Target: plastocyanin from Pseudomonadota.

Target sequence: MSTRGSNRRRLGALLFAAAAGLLLSPLRADAQAAEVRIQDYTFAPAEITVKAGTTVKWTNAEKRASHSILFTGVGGFESDRFFPDESWERRFDKPGRYPYTCGPHPEMKGLVVVTP

Starting minibinder sequence: SPEAIRRRNIRLAAHFQKVFQRELGQWLAENPEDPPEEEIIMAVIRRMEDLFDDDLVDELVEFVNSPDYDPSSEMGKILAMFVRHMLELRAARQ

The predicted pose of the binder on its target:
């Protein structure tokens, strides 16, 4: 009698690999974000206007690419990389214009305009 | 910065593992056969071809050449097989 299922059973054990460090992210119920969707190497909308105090959420809707948000002004910084189906968010407290790109994809350009 | 690279590598490893586990689970649900393990792994890797663009594959190459990569782990060996496969596909397109 063949050992039907033994290879699939052993590889199925990989489904139980503990991701101990990966379970540390608490869920956030921040539903107030203005949203920018990332798909086809494009920020949509490319320009978003929000009031000071608004949280903007970028969602990576790509199938195959990771992205980051790289703010290019003085004192700018780059977000951590976020992968398909992940998101990153930032609260904007100070009025102004906040141009950004994707770090690995510098042709991807966006702008957050923050009003008083 | 070295800290940013380590954070990227940790998140990248987690992402690869998550994608592989998801695609393996789907393959197992869809395929009642029990071929050799290498054939199962390669079938899952082929399902993943469209899930990593060239830039993301390049980051995986950087990761496997970094001190953060564990070549002795099961997932590490699978990642090496995946990277090799994706680079072969890229070379064939040129």
């Amino acid at each position: 009698m063949s050992t039907r299922g033994s290879n699939r059973r052993r590889l199925g054990a990989l489904l139980f690999a503990a991701a101990a460090g990966l379970l540390l992210s608490p869920l956030r119920a921040d539903a107030q974000a203005a949203e920018v969707r990332i798909q086809d190497y494009t920020f949509a909308p490319a320009e978003i206007t929000v009031k000071a105090g608004t949280t903007v959420k970028w969602t990576n809707a790509e199938k195959r690419a990771s992205h980051s948000i790289l703010f290019t002004g003085v004192g700018g910084f780059e977000s951590d990389r976020f992968f398909p189906d992940e998101s990153w968010e930032r609260r904007f407290d100070k009025p102004g214009r906040y141009p950004y790109t994707c770090g690995p994809h510098p042709e991807m350009k966006g702008l957050v305009v923050v009003t008083p | 910065s070295p800290e940013a690279i380590r954070r990227r590598n940790i998140r990248l490893a987690a992402h690869f593992q998550k994608v592989f586990q998801r695609e393996l689970g789907q393959w197992l649900a869809e395929n009642p056969e029990d071929p050799p393990e290498e054939e199962i792994i390669m079938a899952v890797i082929r399902r993943m071809e469209d899930l990593f663009d060239d830039d993301l594959v390049d980051e995986l190459v950087e990761f496997v050449n970094s001190p953060d990569y564990d070549p002795s782990s099961e997932m590490g060996k699978i990642l090496a097989m995946f990277v090799r496969h994706m680079l072969e596909l890229r070379a064939a397109r040129q």

All structures and binding effects here are computational predictions, not experimental measurements.

## Variant 1: Asp55Glu

Problem: Classify the predicted effect of the binder mutation Asp55Glu on binding as increased, decreased or unchanged.

Solution: Essentially unchanged. In helix 3 of the binder, Asp55 hydrogen-bonds to target His105, and glutamate, one methylene longer, keeps that bond. The starting design remains the reference, the best design so far, on which each new variant is built.

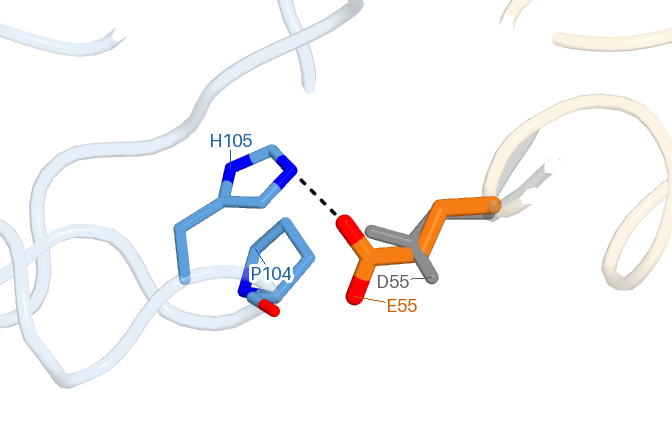
Asp55Glu beside target Pro104 and His105, with the old side chain in gray, the new one in orange and target residues in blue. These views use one predicted model apiece and draw its polar contacts as dashes; a bond that most other predictions lack is treated as absent in the text.

## Variant 2: Asp53Glu

Problem: Describe the predicted binding consequence of Asp53Glu.

Solution: Decline, and a large one. The binder's loop residue Asp53 hydrogen-bonds to target Tyr41, pairs backbone to backbone with target Arg64, and rests against Arg64 and Ala65. With glutamate, the binder cannot be placed reliably. The charge is the same, which suggests that side-chain length matters here.

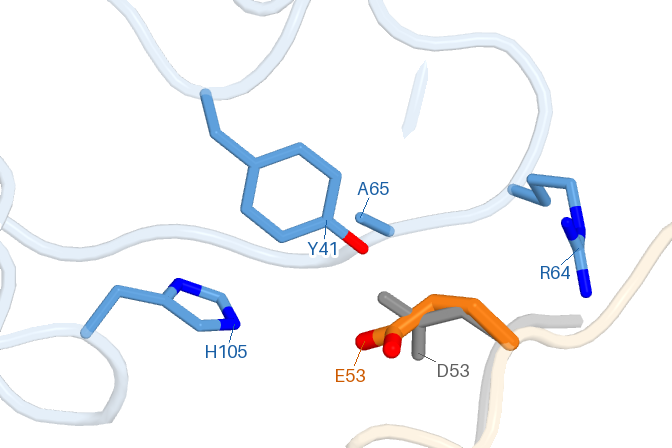
Asp53Glu with target Tyr41, Arg64, Ala65 and His105.

## Variant 3: Glu49Asp

Problem: Relative to the reference, would Glu49Asp be expected to raise or lower binding?

Solution: Neither; it would likely leave binding unchanged. Glu49, in binder helix 2, only grazes target Arg64, and the shorter aspartate makes no lasting contact, so there seems to be little to lose. A salt bridge appears between binder Asp50 and target Lys63, but the reference stays.

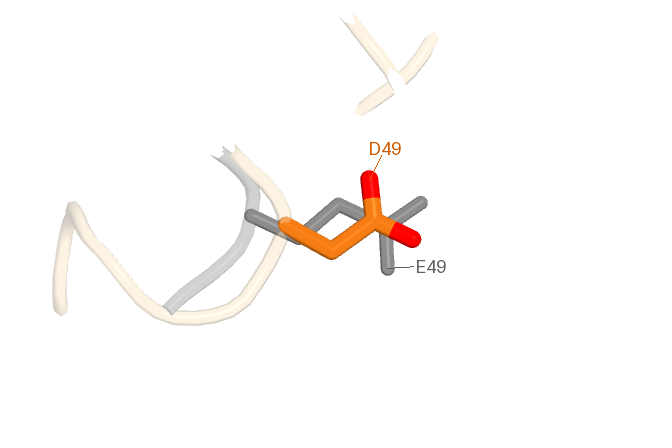
Glu49Asp, with no target residue near enough to be drawn.

## Variant 4: His15Met

Problem: Would ordering His15Met be predicted to give me a better binder than I have now?

Solution: No, a worse one is predicted. His15, in binder helix 1, lies against target Phe83 and Pro84, and the methionine variant has no dependable binding position. A flat ring may suit these two cyclic side chains better than a flexible chain does.

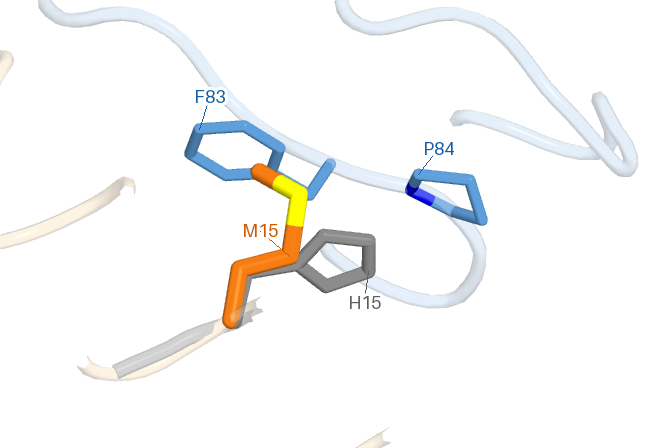
His15Met overlaid on the reference pose, near target Phe83 and Pro84.

## Variant 5: Glu37Tyr

Problem: Is Glu37Tyr harmful or helpful to the modelled complex?

Solution: Very harmful. Glu37, in binder helix 2, forms a salt bridge with target Arg10 and touches target Asn7, Arg10 and Leu11. Tyrosine removes the charge and adds bulk. Either could be responsible, but the variant's placement is too uncertain to tell.

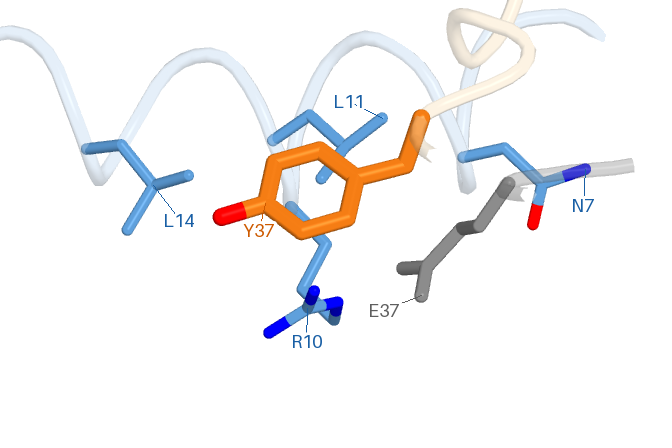
Glu37Tyr overlaid on the reference pose, near target Asn7, Arg10, Leu11 and Leu14.

## Variant 6: Leu28Met

Problem: Classify the computed effect of Leu28Met on binding as increased, decreased or unchanged.

Solution: About unchanged. Leu28, in binder helix 1, leans on target Arg8 and hydrogen-bonds to it through the backbone. With methionine, the binder shifts and these contacts lapse at no evident cost, so they may contribute little. The mutation is not kept.

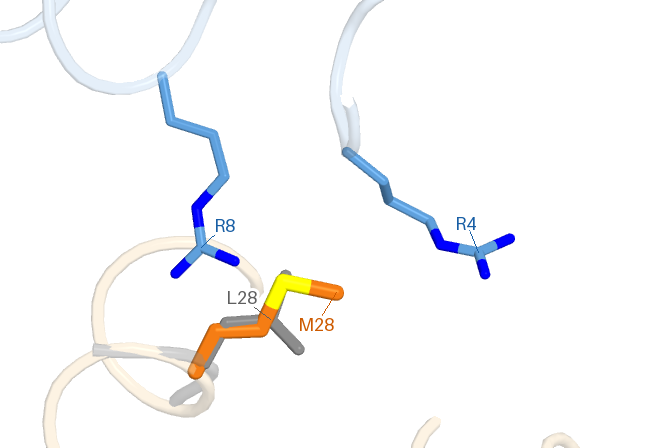
Leu28Met near target Arg4 and Arg8, with the old binder overlaid on the new pose.

## Variant 7: Leu56Ile and Glu59Met

Problem: Describe the predicted binding consequence of Leu56Ile together with Glu59Met.

Solution: Improvement. Both positions lie in binder helix 3. Leu56 touches only target Phe83, whereas isoleucine also reaches target Ala65 and Ser66. Met59 trades the glutamate's salt bridge with target Arg81 for packing against Arg81 and Phe83. Meanwhile, binder Asp55 leaves target His105 and pairs with Arg81.

A fuller nonpolar surround for Phe83 plausibly explains the gain, though neither mutation can be credited alone. This variant becomes the reference.

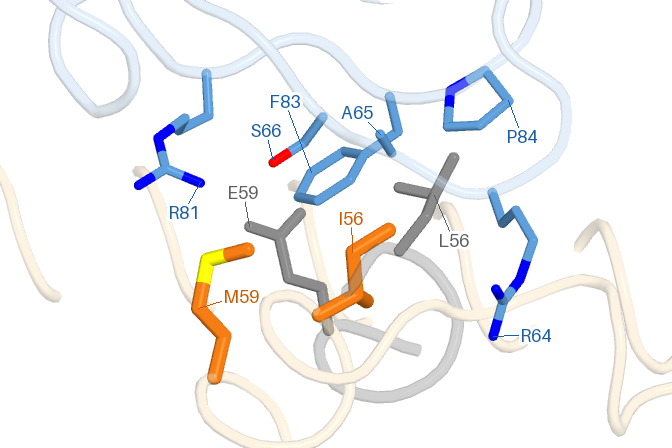
Leu56Ile and Glu59Met with target Ala65, Ser66, Arg81, Phe83 and their neighbours.

## Variant 8: Phe52Gln

Problem: Relative to the new reference, would Phe52Gln be expected to raise or lower binding?

Solution: Lower it sharply, most likely. The binder's loop residue Phe52 hydrogen-bonds to target Arg64 through its backbone. Glutamine could do the same, so that contact does not explain why the variant lacks a reliable pose. Perhaps the aromatic ring supports the loop's shape.

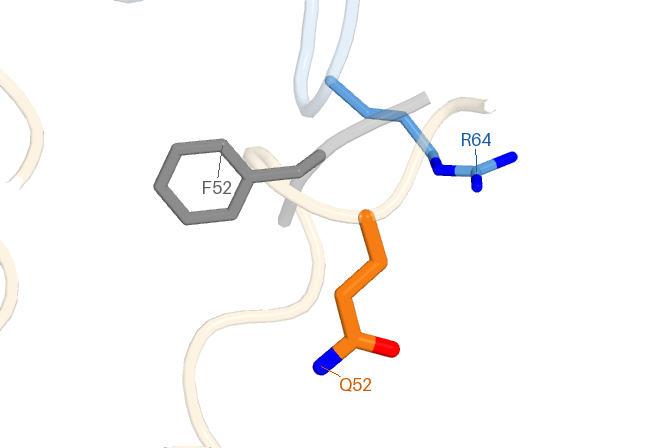
Phe52Gln overlaid on the reference pose, beside target Arg64.

## Variant 9: His15Trp

Problem: If I order His15Trp, should I expect a better binder than the reference?

Solution: No, expect a worse one. Tryptophan meets target Phe83 and Pro84 from helix 1 just as histidine does, so the contacts leave the decline unexplained. Since methionine also fares worse, the site may prefer histidine's compact, polar ring.

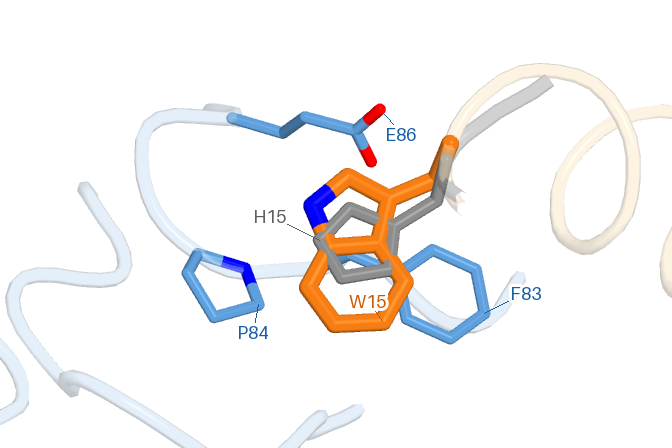
His15Trp near target Phe83, Pro84 and Glu86, with the old binder overlaid on the new pose.

## Variant 10: Asp55Glu

Problem: With Ile56 and Met59 in the binder, is Asp55Glu harmful or helpful to the modelled complex?

Solution: Helpful. Asp55 now forms a salt bridge with target Arg81, and glutamate keeps it while also hydrogen-bonding to target His105. Binder Arg22 gains a salt bridge with target Asp85 as well.

The same mutation is neutral in variant 1, where binder Glu59 is still the partner of Arg81. The extra length may pay only when position 55 has two partners to span. Glu55 joins the reference.

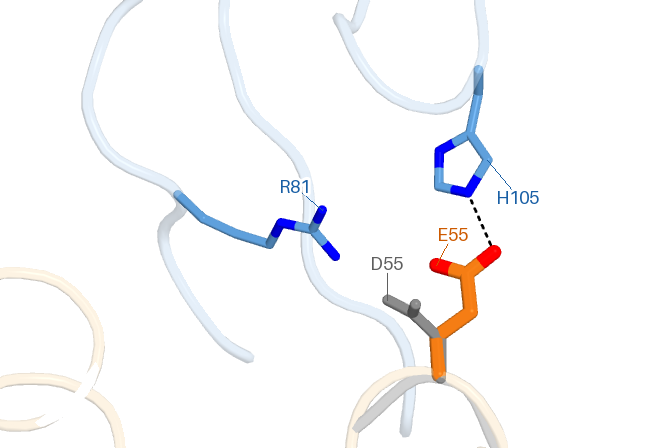
Asp55Glu with target Arg81 and His105, with the old binder overlaid on the new pose.

## Variant 11: Arg7Pro

Problem: Classify the predicted effect of Arg7Pro on binding as increased, decreased or unchanged.

Solution: Decreased. Arg7, in binder helix 1, forms a salt bridge with target Asp80. Proline holds no contact there and, lacking a backbone NH, may also disturb the helix. New contacts elsewhere, including salt bridges from binder Asp50 to target Lys63 and Arg64, apparently do not compensate.

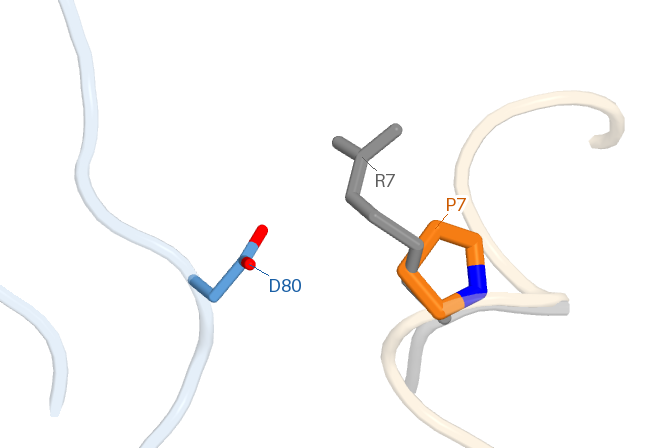
Arg7Pro beside target Asp80.

## Variant 12: Ile56Thr and Pro67Asp

Problem: Describe the computed binding consequence of Ile56Thr together with Pro67Asp.

Solution: Decline. Ile56 fits against target Ala65, Ser66 and Phe83, whereas the smaller, polar threonine only brushes target Arg64 and Ser66. Binder Phe52 and Asp53 also lose their backbone hydrogen bonds to Arg64. Position 67, in a binder loop, has no stable target contact before or after. Lost packing at 56 is the likelier cause, but the two mutations are not separated.

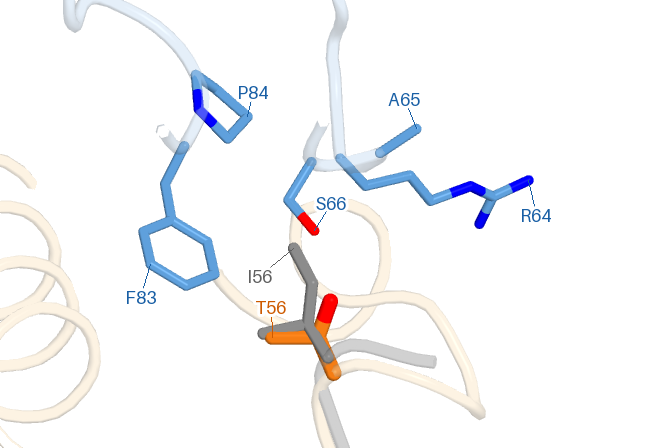
Ile56Thr with target Arg64, Ala65, Ser66, Phe83 and Pro84.

## Variant 13: Arg11Ser and Ile40Glu

Problem: Relative to the reference, would Arg11Ser with Ile40Glu be expected to raise or lower binding?

Solution: Lower it greatly, most likely. Arg11, in binder helix 1, hydrogen-bonds to the backbone of target Arg81 and forms a salt bridge with target Glu86. Ile40, in helix 2, rests on target Leu11. The variant has no trustworthy pose. Serine lacks arginine's reach and charge, and glutamate is a poor partner for leucine, so either mutation or both could be at fault.

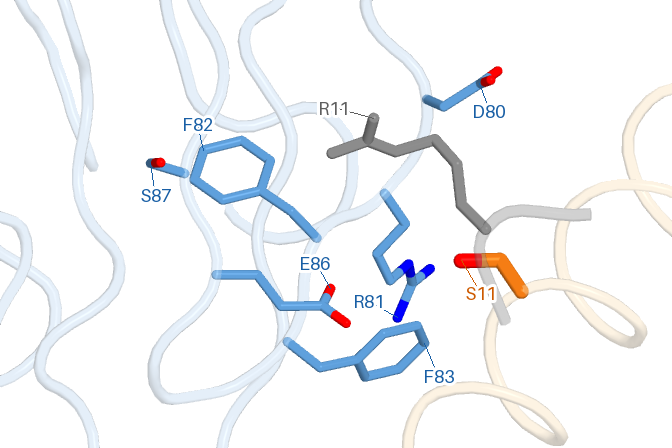
Arg11Ser with target Arg81, Phe83, Glu86 and nearby residues.

## Variant 14: Asp53Glu

Problem: Now that helix 3 has changed, would ordering Asp53Glu be predicted to give me a better binder?

Solution: No, a far worse one is predicted. Glutamate keeps the loop's contacts with target Arg64 and Ala65 and adds a hydrogen bond to target Tyr41. However, binder Arg22 loses target Asp85, and binder Glu55 loses target His105. Accommodating the longer side chain may strain the wider fit.

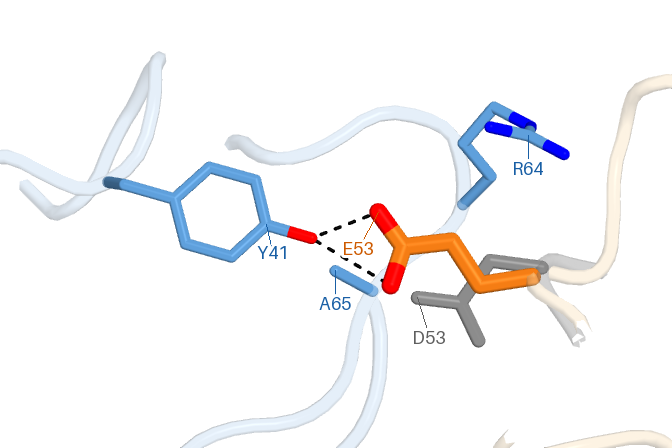
Asp53Glu with target Tyr41, Arg64 and Ala65.

## Variant 15: Asp34Gln

Problem: Is Asp34Gln harmful or helpful to the predicted complex?

Solution: Helpful. Asp34, in a binder loop, hydrogen-bonds to the target backbone from Gly5 through Arg8 and packs against that stretch. The neutral glutamine has no persistent target contact, so the contacts do not explain the gain. Possibly, holding the target's N-terminal segment costs more than it returns. Gln34 is carried into the reference.

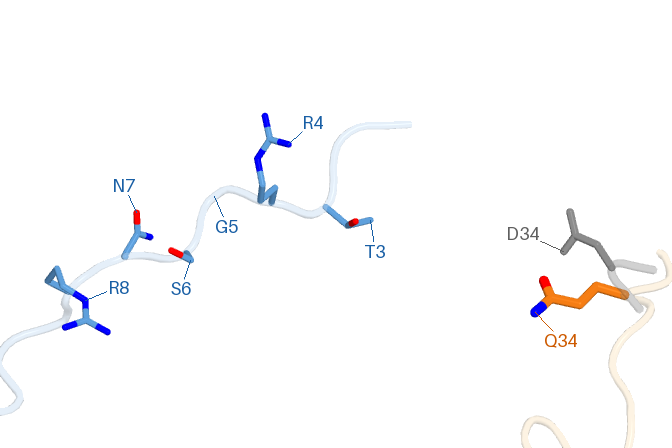
Asp34Gln beside the target segment from Thr3 to Arg8.

## Variant 16: Arg7Tyr

Problem: Classify the expected effect of Arg7Tyr on binding as increased, decreased or unchanged.

Solution: Decreased. Tyrosine still touches target Asp80 from helix 1 but cannot form the salt bridge, and binder Arg11 loses its hydrogen bond to the backbone of target Arg81. Together with the proline result, this suggests that position 7 benefits from positive charge.

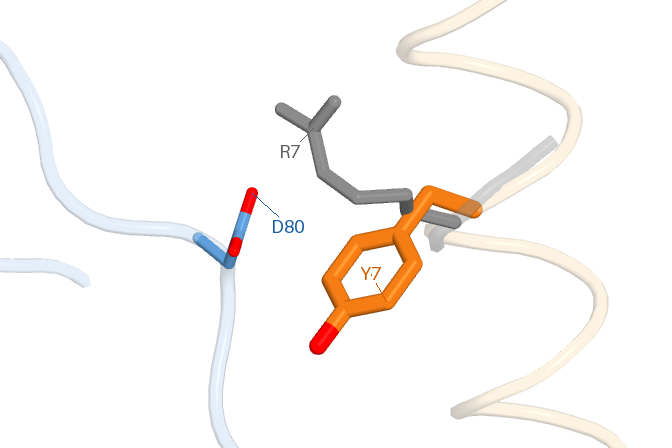
Arg7Tyr beside target Asp80.

## Variant 17: Asp53Glu

Problem: With Gln34 in the binder, describe the predicted binding consequence of Asp53Glu.

Solution: Decline, again a large one. Glutamate retains the loop's backbone bond and packing, and even adds a hydrogen bond to target Tyr41 and a salt bridge with target Arg64. These contacts do not account for the result. The same outcome in three backgrounds suggests that the loop needs the shorter aspartate, even when glutamate finds extra partners.

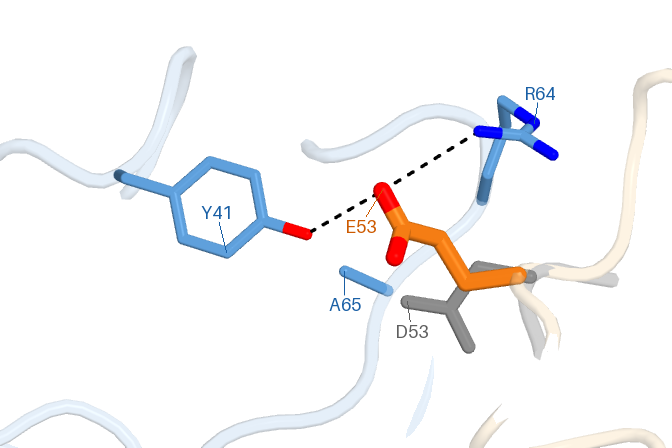
Asp53Glu among target Tyr41, Arg64 and Ala65.

## Variant 18: Asp50Glu

Problem: Relative to the reference, would Asp50Glu be expected to raise or lower binding?

Solution: Neither; binding would likely stay about the same. The binder's loop residue Asp50 makes a backbone hydrogen bond to target Arg64, while glutamate only skims target Lys63 and Arg64. The bond may be dispensable, or offset by a new contact between binder Ile78 and target Leu14. The reference stands.

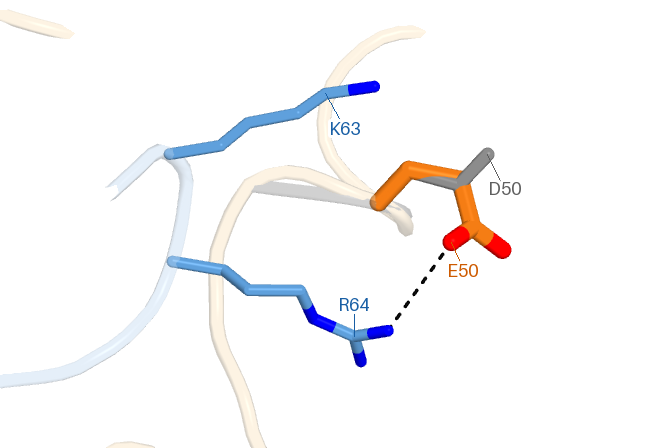
Asp50Glu near target Lys63 and Arg64, with the old binder overlaid on the new pose.

## The best design

Variant 15 is the best overall, carrying Asp34Gln, Asp55Glu, Leu56Ile and Glu59Met. It is predicted to bind far better than the starting design, and its interface is modelled with confidence.

Final sequence: SPEAIRRRNIRLAAHFQKVFQRELGQWLAENPEQPPEEEIIMAVIRRMEDLFDDEIVDMLVEFVNSPDYDPSSEMGKILAMFVRHMLELRAARQ

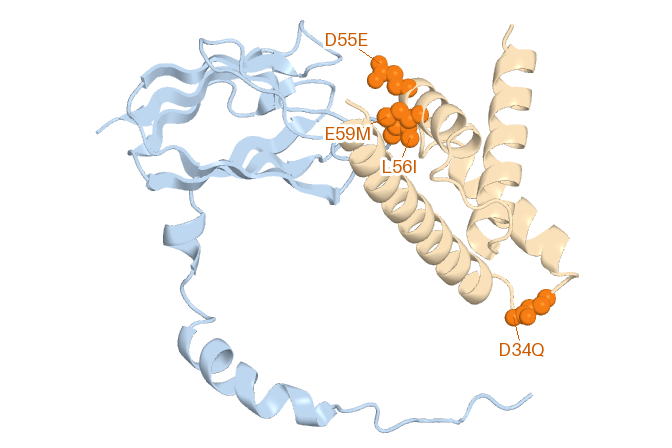
The whole final complex, with the target in pale blue, the binder in pale orange and the side chains that differ from the start as orange spheres.

## What this target wants

The predictions favor a binder that surrounds target Phe83 with nonpolar side chains, here Leu12, Ile56 and Met59, and lays the compact ring of His15 against Phe83 and Pro84. Around this patch they favor complementary polar groups. Binder Arg7, Arg11 and Arg22 pair with target Asp80, Glu86 and Asp85, respectively, and glutamate at binder position 55 reaches target His105.

The binder loop from Asp50 to Asp53 holds target Lys63 through Ala65, largely by backbone hydrogen bonds to Arg64, and fares best with Phe52 and Asp53 retained. Contacts with the target's N-terminal segment are absent from the final interface, and glutamine is preferred to aspartate at binder position 34, although tyrosine in place of binder Glu37 is strongly disfavored in the starting design.

In the binder, the predictions tolerate swapping one acid for the other at 49 and 50. They argue against lengthening Asp53, replacing Phe52 with glutamine, removing the charge of Arg7, or putting methionine or tryptophan at 15. Threonine at 56 and serine at 11 also look unfavorable, though each is tested only alongside another mutation.